# Mutations in a minibinder against a Halieaceae oxidoreductase

The target is an oxidoreductase from Halieaceae, or possibly one domain of it.

Target sequence: MTTVTPASGAPVQQRLIRDGAVVADDWLPPAEQTPGEGERRILTLAQWQAAGSPAGAAVQLETDDDPAALLDALPGLALVAVHFEAFTDGRGFSLARRLREAGFTGELRARGSLLPDQAHYLRRCGFNALEFSDPDRLAQARERLAVFSTDYQGAADQPLPLFRRRA

Starting binder sequence: MIFEGKDYEIDMEIEPFGDRKMVIVELYDKDGDLIFFGPIIYDDEEIPEKIEKFIEELIKKGLNAEEAIKELENFFENL

Computed backbone of the complex, before any changes:
Amino acid sequence: MTTVTPASGAPVQQRLIRDGAVVADDWLPPAEQTPGEGERRILTLAQWQAAGSPAGAAVQLETDDDPAALLDALPGLALVAVHFEAFTDGRGFSLARRLREAGFTGELRARGSLLPDQAHYLRRCGFNALEFSDPDRLAQARERLAVFSTDYQGAADQPLPLFRRRA
Amino acid sequence: MIFEGKDYEIDMEIEPFGDRKMVIVELYDKDGDLIFFGPIIYDDEEIPEKIEKFIEELIKKGLNAEEAIKELENFFENL
Repeated sequence: MTTVTPASGAPVQQRLIRDGAVVADDWLPPAEQTPGEGERRILTLAQWQAAGSPAGAAVQLETDDDPAALLDALPGLALVAVHFEAFTDGRGFSLARRLREAGFTGELRARGSLLPDQAHYLRRCGFNALEFSDPDRLAQARERLAVFSTDYQGAADQPLPLFRRRA
Repeated sequence: MIFEGKDYEIDMEIEPFGDRKMVIVELYDKDGDLIFFGPIIYDDEEIPEKIEKFIEELIKKGLNAEEAIKELENFFENL
């Protein structure tokens, strides 16, 4: 087992909701420097491509990235993260839908500038992991998800299209 | 409700959210792609009225989609 222990003084911070549960985050956030040997760090799309598109990687997309670059590699990725610079950027929601429609079944993570009020919609678009660095926002997001837990269970595998919800 | 801009469309809807309400603003470009998404959970009924009034004034400006998004982002940051 080649797990890398986080280097920070806050090793088990509750920053992540995955599949409805608060869990420990096994991955360090993206950094400008390439990861050290054995380091579990999310790569930017550019870093992943520069490394030869390795399997087992965690890859972050920005909302204006083209997901076509990683579609063939999806089955082998540890996770895909979508980074929101603005909580109102609709392209991040569209990316999630496109990735799930392409058959990605792994962890799809929303991170960056997120609001707890978005948690339900993020989940419905295909995100099964929500990252909040602020503990208060994490708790609020969990509360928001719990309001729809029964409906949420019944629809978890098939996110609704955002832009043409009305038939 | 639907507001038609120069090369975009804004959809504003109100949905129940537990004991509260949620107003959702979506902007679609000319290709039908979602490029702005603004859900707000609110208690104050003035919130959706402020949003609707802002969108009505925004449409009158004749902006393209990119300009309209910038205006919406600024408005939502200060709401």

All structures and binding effects described here are computed, and only experiments could confirm them.

## Trial 1: p.Glu15Phe, p.Phe36Leu, p.Glu73Lys

In the starting binder, the first baseline, Glu15 hydrogen-bonds to target Tyr121, Phe36 rests against target Thr88, and Glu73 grazes target Ala86 and Thr88. With all three replaced, the design ranks lower. It has no reliable predicted placement, so contacts cannot show which mutation is responsible.

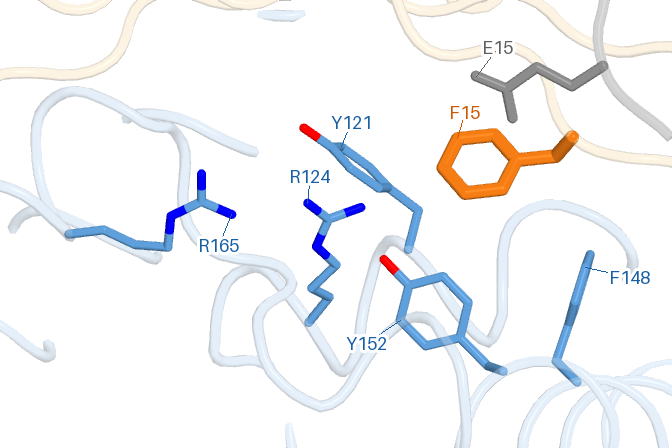
The p.Glu15Phe site with target Tyr121 and Arg124, showing the old side chain in gray, the new in orange and target residues in blue. Throughout, dashed lines are the polar contacts of just the one model drawn; only those that persist from model to model count as bonds in the text.

## Trial 2: p.Glu13Asp, p.Phe36Leu

Binder Glu13, which has no steady target contact, is shortened, and leucine again replaces the ring lying on target Thr88. The variant underperforms in silico. Its position is also uncertain, casting suspicion on the shared p.Phe36Leu.

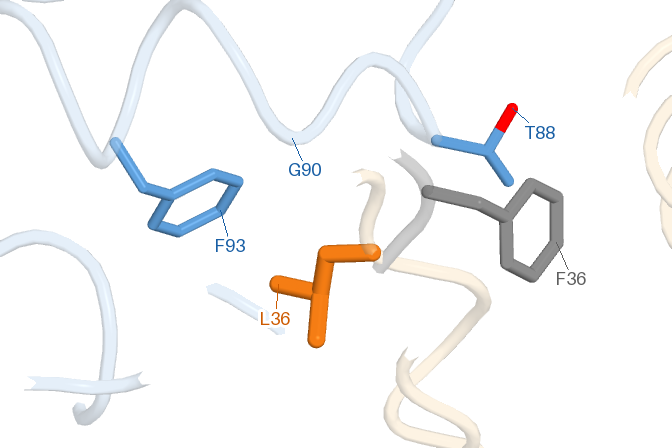
The p.Phe36Leu variant laid onto the earlier design's pose, with target Thr88, Gly90 and Phe93.

## Trial 3: p.Met22Ala, p.Asp31Asn, p.Ile35Met

Binder Met22 lies against target Tyr121, Asp31 has no stable partner, and Ile35 skims target Thr88 through Arg91. The triple mutant is far more likely to bind, by the model, and becomes the baseline.

Met35 forms a backbone-to-backbone hydrogen bond with target Gly90 and leans on Arg91, while Asn31 stays unengaged. Ala22 hardly reaches target Tyr121, but binder Phe17 and Pro39 now pack there, and Phe37 reaches target Leu162. Better backbone pairing and a less crowded tyrosine may both contribute.

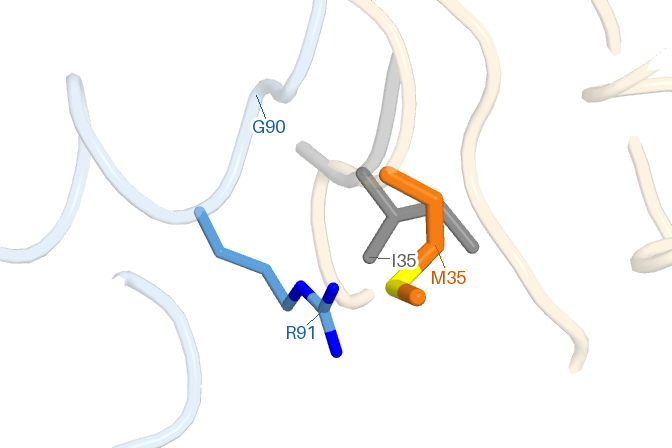
The p.Ile35Met site with target Gly90 and Arg91.

## Trial 4: p.Phe37Trp, p.Glu77Asp

Binder Phe37, enlarged here, pairs its backbone with target Thr88 and contacts Phe93, Tyr121 and Leu162. Binder Glu77, shortened here, lies against target Phe87. The design ranks far lower. Trp37 retains those contacts except Leu162, and Asp77 only brushes Phe87. The indole may fit poorly, though weaker coverage of Phe87 could also matter.

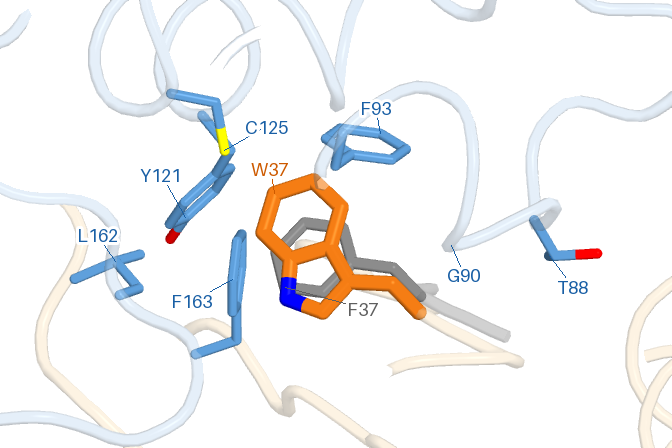
The p.Phe37Trp site with target Thr88, Phe93, Tyr121 and Leu162.

## Trial 5: p.Pro39Gly, p.Ile41Ala, p.Phe76Leu

Three binder side chains shrink. Pro39 contacts target Gln118 and Tyr121; Ile41 packs against target Asp117 and Arg144, with a backbone hydrogen bond to Asp117; Phe76 meets target Phe87. In silico, the variant underperforms by a wide margin.

Gly39 makes a backbone hydrogen bond to Gln118, but Ala41 and Leu76 disengage, and binder Phe17 loses target Arg144 and Val147. Reduced nonpolar packing is the likely cost.

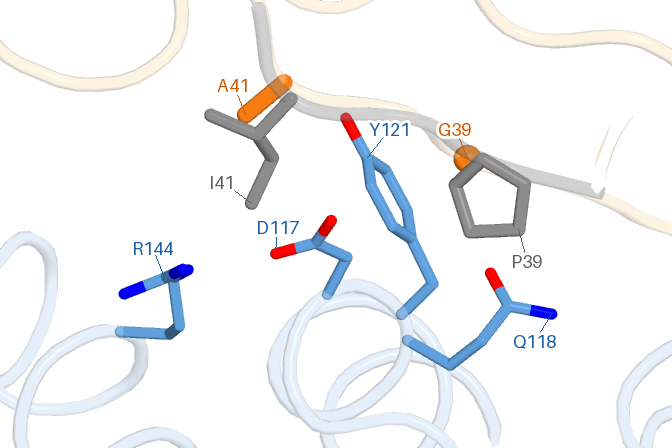
The p.Pro39Gly and p.Ile41Ala sites with target Asp117, Gln118, Tyr121 and Arg144.

## Trial 6: p.Ala22Gln, p.Glu73Lys

Binder Ala22, lightly touching target Tyr121, grows longer, while Glu73, at the edge of target Ala86 and Thr88, reverses charge. The model rates this design less likely to bind.

Gln22 hydrogen-bonds to target Gln118, Lys73 finds no partner, and the binder shifts. Binder Asp33 gains a salt bridge with target Arg97, but Glu15 loses its bonds to target Tyr121 and Arg124. A long side chain at 22 may disturb the fit around Tyr121.

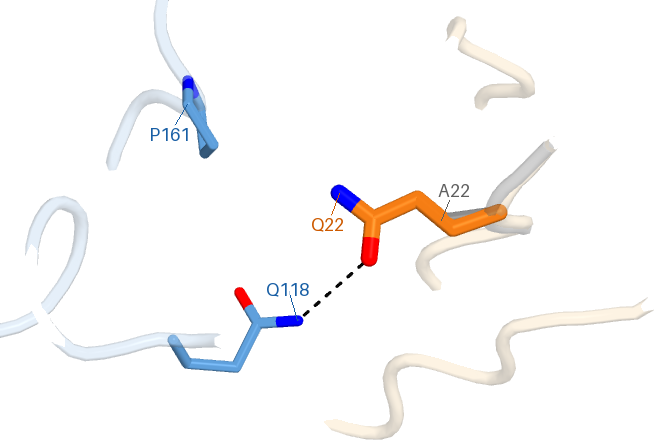
The p.Ala22Gln site with target Gln118 and Pro161, the old binder laid onto the new pose.

## Trial 7: p.Gly38Ala, p.Ile41Asp

Binder Gly38, just within reach of target Thr88, gains a methyl group, and an acid replaces Ile41 on target Asp117 and Arg144. The pair ranks lower. Ala38 still only grazes Thr88. Asp41 forms a salt bridge with Arg144 but loses isoleucine's packing and backbone bond, and its charge sits near Asp117, probably offsetting the gain.

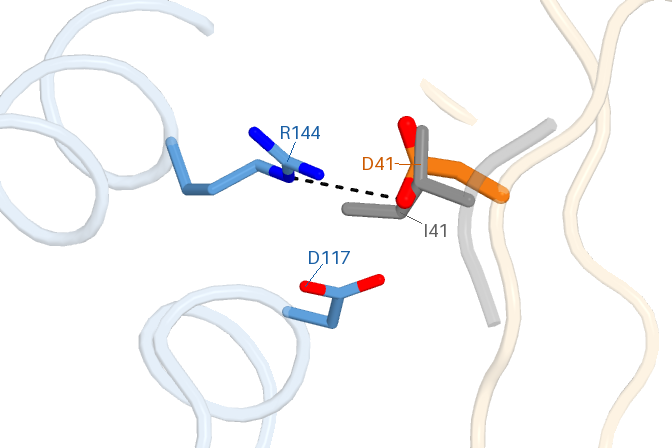
The p.Ile41Asp site with target Asp117 and Arg144.

## Trial 8: p.Leu34Ile, p.Phe37Tyr, p.Pro39Met

Binder Leu34 contacts target Gly90 and Phe163 and pairs its backbone with Arg91. Binder Phe37 sits among target Thr88, Phe93, Tyr121 and Leu162, and Pro39 against target Gln118 and Tyr121. Replacing all three makes binding much less likely, by the model.

Ile34 loses Phe163 but adds a backbone bond to target Ser94, Tyr37 trades Leu162 for Gln118, and Met39 moves to target Asp117. The binder shifts, and its Glu15 and Phe17 leave Tyr121. Extra bulk at 37 and 39 may force this rearrangement.

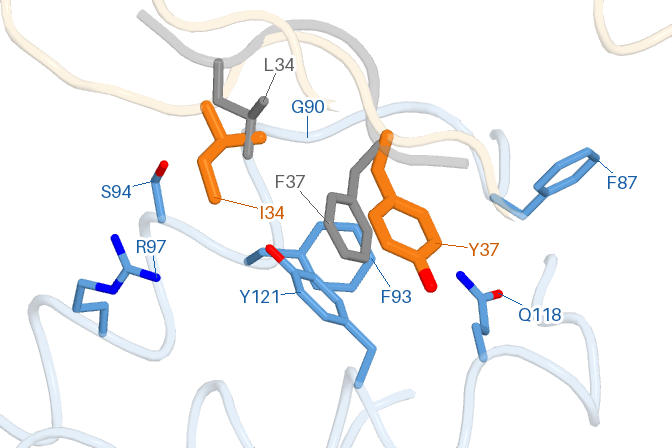
The p.Phe37Tyr and p.Leu34Ile sites with target Gly90, Phe93, Ser94, Gln118 and Tyr121.

## Trial 9: p.Phe37Leu, p.Glu73Asn

Leucine replaces binder Phe37 among target Thr88, Phe93, Tyr121 and Leu162, and an amide replaces Glu73 at the fringe of target Ala86 and Thr88. This design outperforms the baseline in silico and takes its place.

Leu37 keeps the Thr88 backbone bond and Phe93 packing while giving up Tyr121 and Leu162. Asn73 hydrogen-bonds to Thr88. The gain could come from that bond, an easier fit at 37, or both.

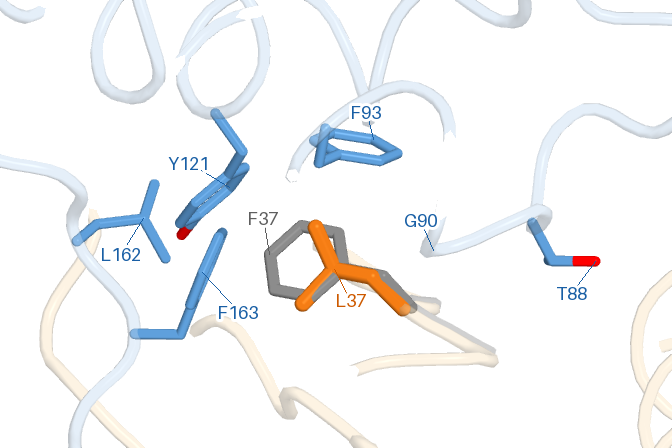
The p.Phe37Leu site with target Thr88, Phe93, Tyr121 and Leu162.

## Trial 10: p.Tyr28Gln, p.Met35Arg, p.Ile41Tyr

The binder residues replaced are Tyr28, which hydrogen-bonds to the backbone of target Arg164; Met35, on target Gly90 and Arg91; and Ile41, on target Asp117 and Arg144. The variant ranks much lower.

Gln28 still bonds to Arg164. Arg35, however, loses the Gly90 backbone bond and brings positive charge beside Arg91, while Tyr41 retains only packing with Asp117. The binder moves, and its Phe17 leaves target Arg144 and Val147. Repulsion and lost backbone bonds plausibly combine.

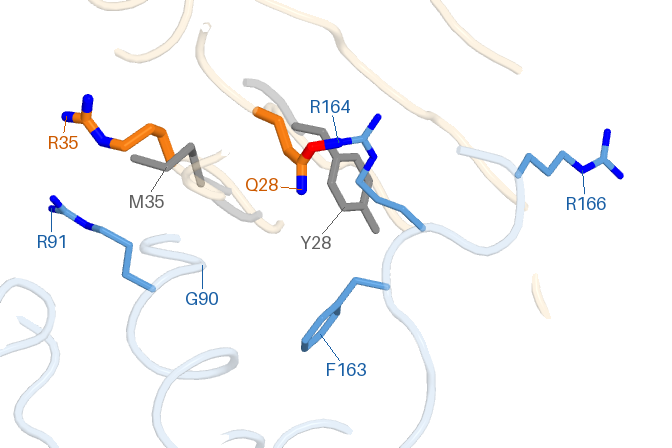
The p.Met35Arg and p.Tyr28Gln sites with target Gly90, Arg91 and Arg164.

## Trial 11: p.Phe36Leu, p.Leu37Phe

Binder Phe36, on target Thr88, swaps identities with Leu37, which meets target Thr88 and Phe93. The swap underperforms heavily in silico, and no dependable binding geometry emerges. Because earlier baselines accommodate Phe37, losing the ring at 36 is the likelier cause.

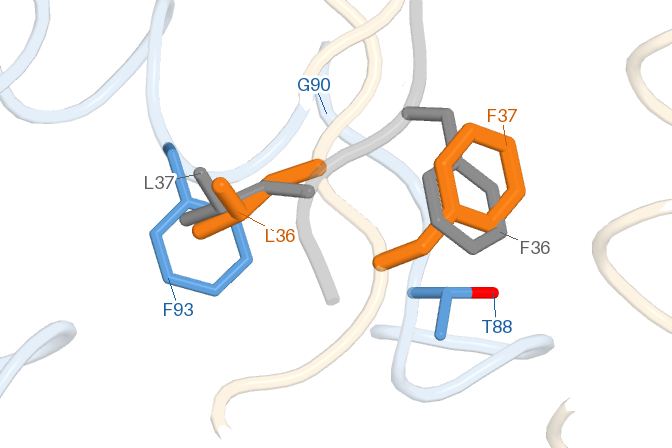
The p.Phe36Leu, p.Leu37Phe variant laid onto the earlier design's pose, with target Thr88, Gly90 and Phe93.

## Trial 12: p.Ile24Asp, p.Leu34Ile, p.Gly38Phe

In the baseline, Ile24 packs against target Tyr121, Leu34 against target Gly90 and Phe163, and Gly38 scarcely meets target Thr88. With these three mutated, the design is less likely to bind, by the model.

Asp24 and Ile34 keep the same partners, and Phe38 reaches target Phe87, Thr88, Leu115 and Gln118. However, binder Glu15 and Phe17 lose Tyr121, and Ile41 loses its bond to target Asp117. The added ring may disrupt existing contacts, and aspartate may cover Tyr121 poorly.

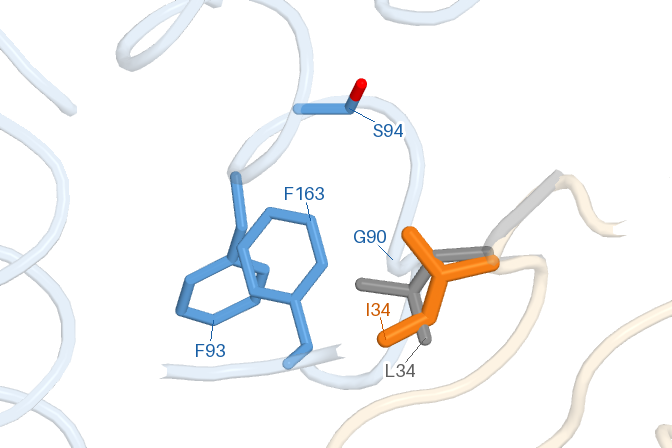
The p.Leu34Ile site with target Gly90, Phe93, Ser94 and Phe163.

## Trial 13: p.Phe36Leu, p.Leu37Phe, p.Ala65Lys

The swap beside target Thr88 and Phe93 recurs, with lysine replacing binder Ala65, a helix residue without lasting target contact. The design ranks far below the baseline. Its placement is unresolved, and the lysine offers no evident rescue.

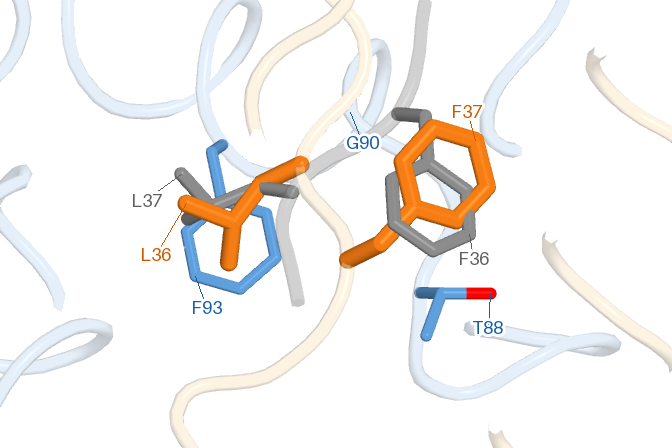
The p.Phe36Leu and p.Leu37Phe sites, laid onto the earlier design's pose, with target Thr88, Gly90 and Phe93.

## Trial 14: p.Glu13Asp, p.Phe36Leu, p.Leu37Phe

Here the same swap at target Thr88 and Phe93 accompanies shortening of the unengaged binder Glu13. By the model, binding is far less likely. Like every Leu36 variant, this one cannot be placed reliably, suggesting that Phe36 supports the interface or the binder's own fold.

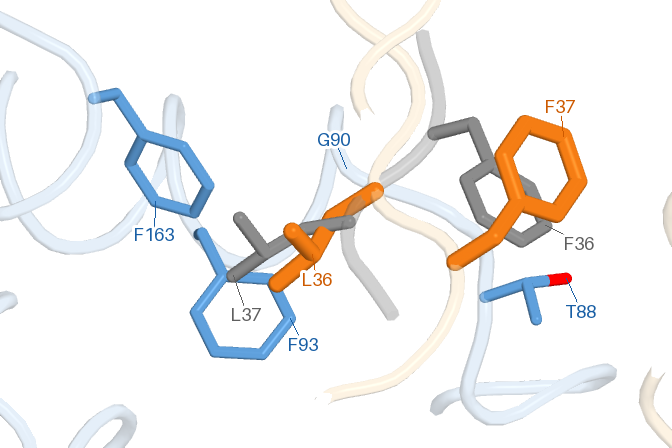
The p.Phe36Leu and p.Leu37Phe sites with target Thr88, Gly90, Phe93 and Phe163.

## Trial 15: p.Glu9Gln, p.Phe17Leu, p.Tyr28Leu

Binder Glu9 forms a salt bridge with target Arg166, Tyr28 bonds to the backbone of target Arg164, and Phe17 nestles among target His120, Tyr121, Arg144, Val147 and Phe148. The triple mutant strongly underperforms in silico.

Gln9 and Leu28 disengage, Leu17 keeps only His120 and Phe148, and binder Ile41 loses Arg144. Leucine seems too small for this patch, although the lost polar bonds may cost as much.

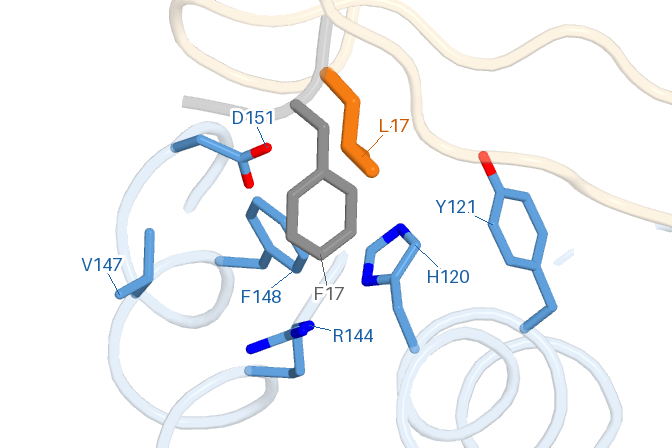
The p.Phe17Leu site with target His120, Tyr121, Arg144, Val147 and Phe148.

## Trial 16: p.Met35Tyr, p.Pro39Asn

An aromatic replaces binder Met35 on target Gly90 and Arg91, and an amide replaces Pro39 on target Gln118 and Tyr121. The design ranks lower.

Tyr35 preserves methionine's contacts. Asn39 instead hydrogen-bonds to target His120 and the Asp117 backbone, while binder Glu15 and Phe17 lose Tyr121. Although binder Glu26 and Leu37 now reach that tyrosine, the original arrangement around proline appears to suit it better.

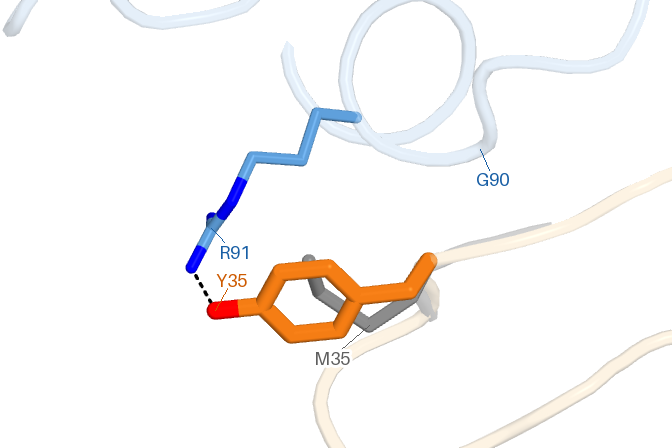
The p.Met35Tyr site with target Gly90 and Arg91.

## The final design and what the target favors

The best design, from trial 9, carries p.Met22Ala, p.Asp31Asn, p.Ile35Met, p.Phe37Leu and p.Glu73Asn. It ranks far higher than the start, and its interface is predicted with confidence.

Final binder sequence: MIFEGKDYEIDMEIEPFGDRKAVIVELYDKNGDLMFLGPIIYDDEEIPEKIEKFIEELIKKGLNAEEAIKELNNFFENL

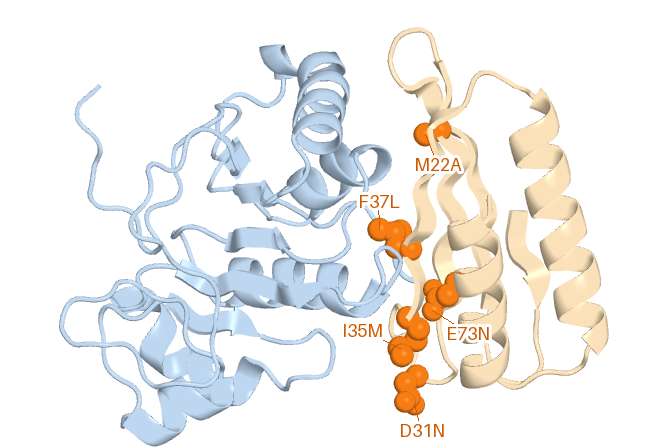
The final complex, with the target pale blue, the binder pale orange and side chains differing from the start as orange spheres.

No mutation is tested alone, so preferences at individual positions are inferences. The predictions favor a binder strand whose Met35 and Leu37 pair their backbones with the target loop at Gly90 and Thr88. They favor an aromatic Phe36 against that threonine, with a neutral Asn73 hydrogen-bonding to it.

Around target Tyr121, they favor compact nonpolar side chains at binder Ala22, Ile24 and Pro39, plus a hydrogen bond from Glu15, which also pairs with target Arg124. Binder Phe17 supplies a broad ring for the patch extending to target Phe148, and Ile41 covers target Asp117 and Arg144. At the edges, binder Phe76 and Glu77 cover target Phe87, Leu34 meets target Phe163, and Glu9 and Tyr28 provide polar links to target Arg166 and Arg164.

The predictions disfavor designs with leucine at binder position 36, larger aromatics at 37, or replacements for Gly38, Pro39 or Ile41. They also argue against placing like charges beside target Arg91 or Asp117, and against adding contacts at the expense of the arrangement around Tyr121.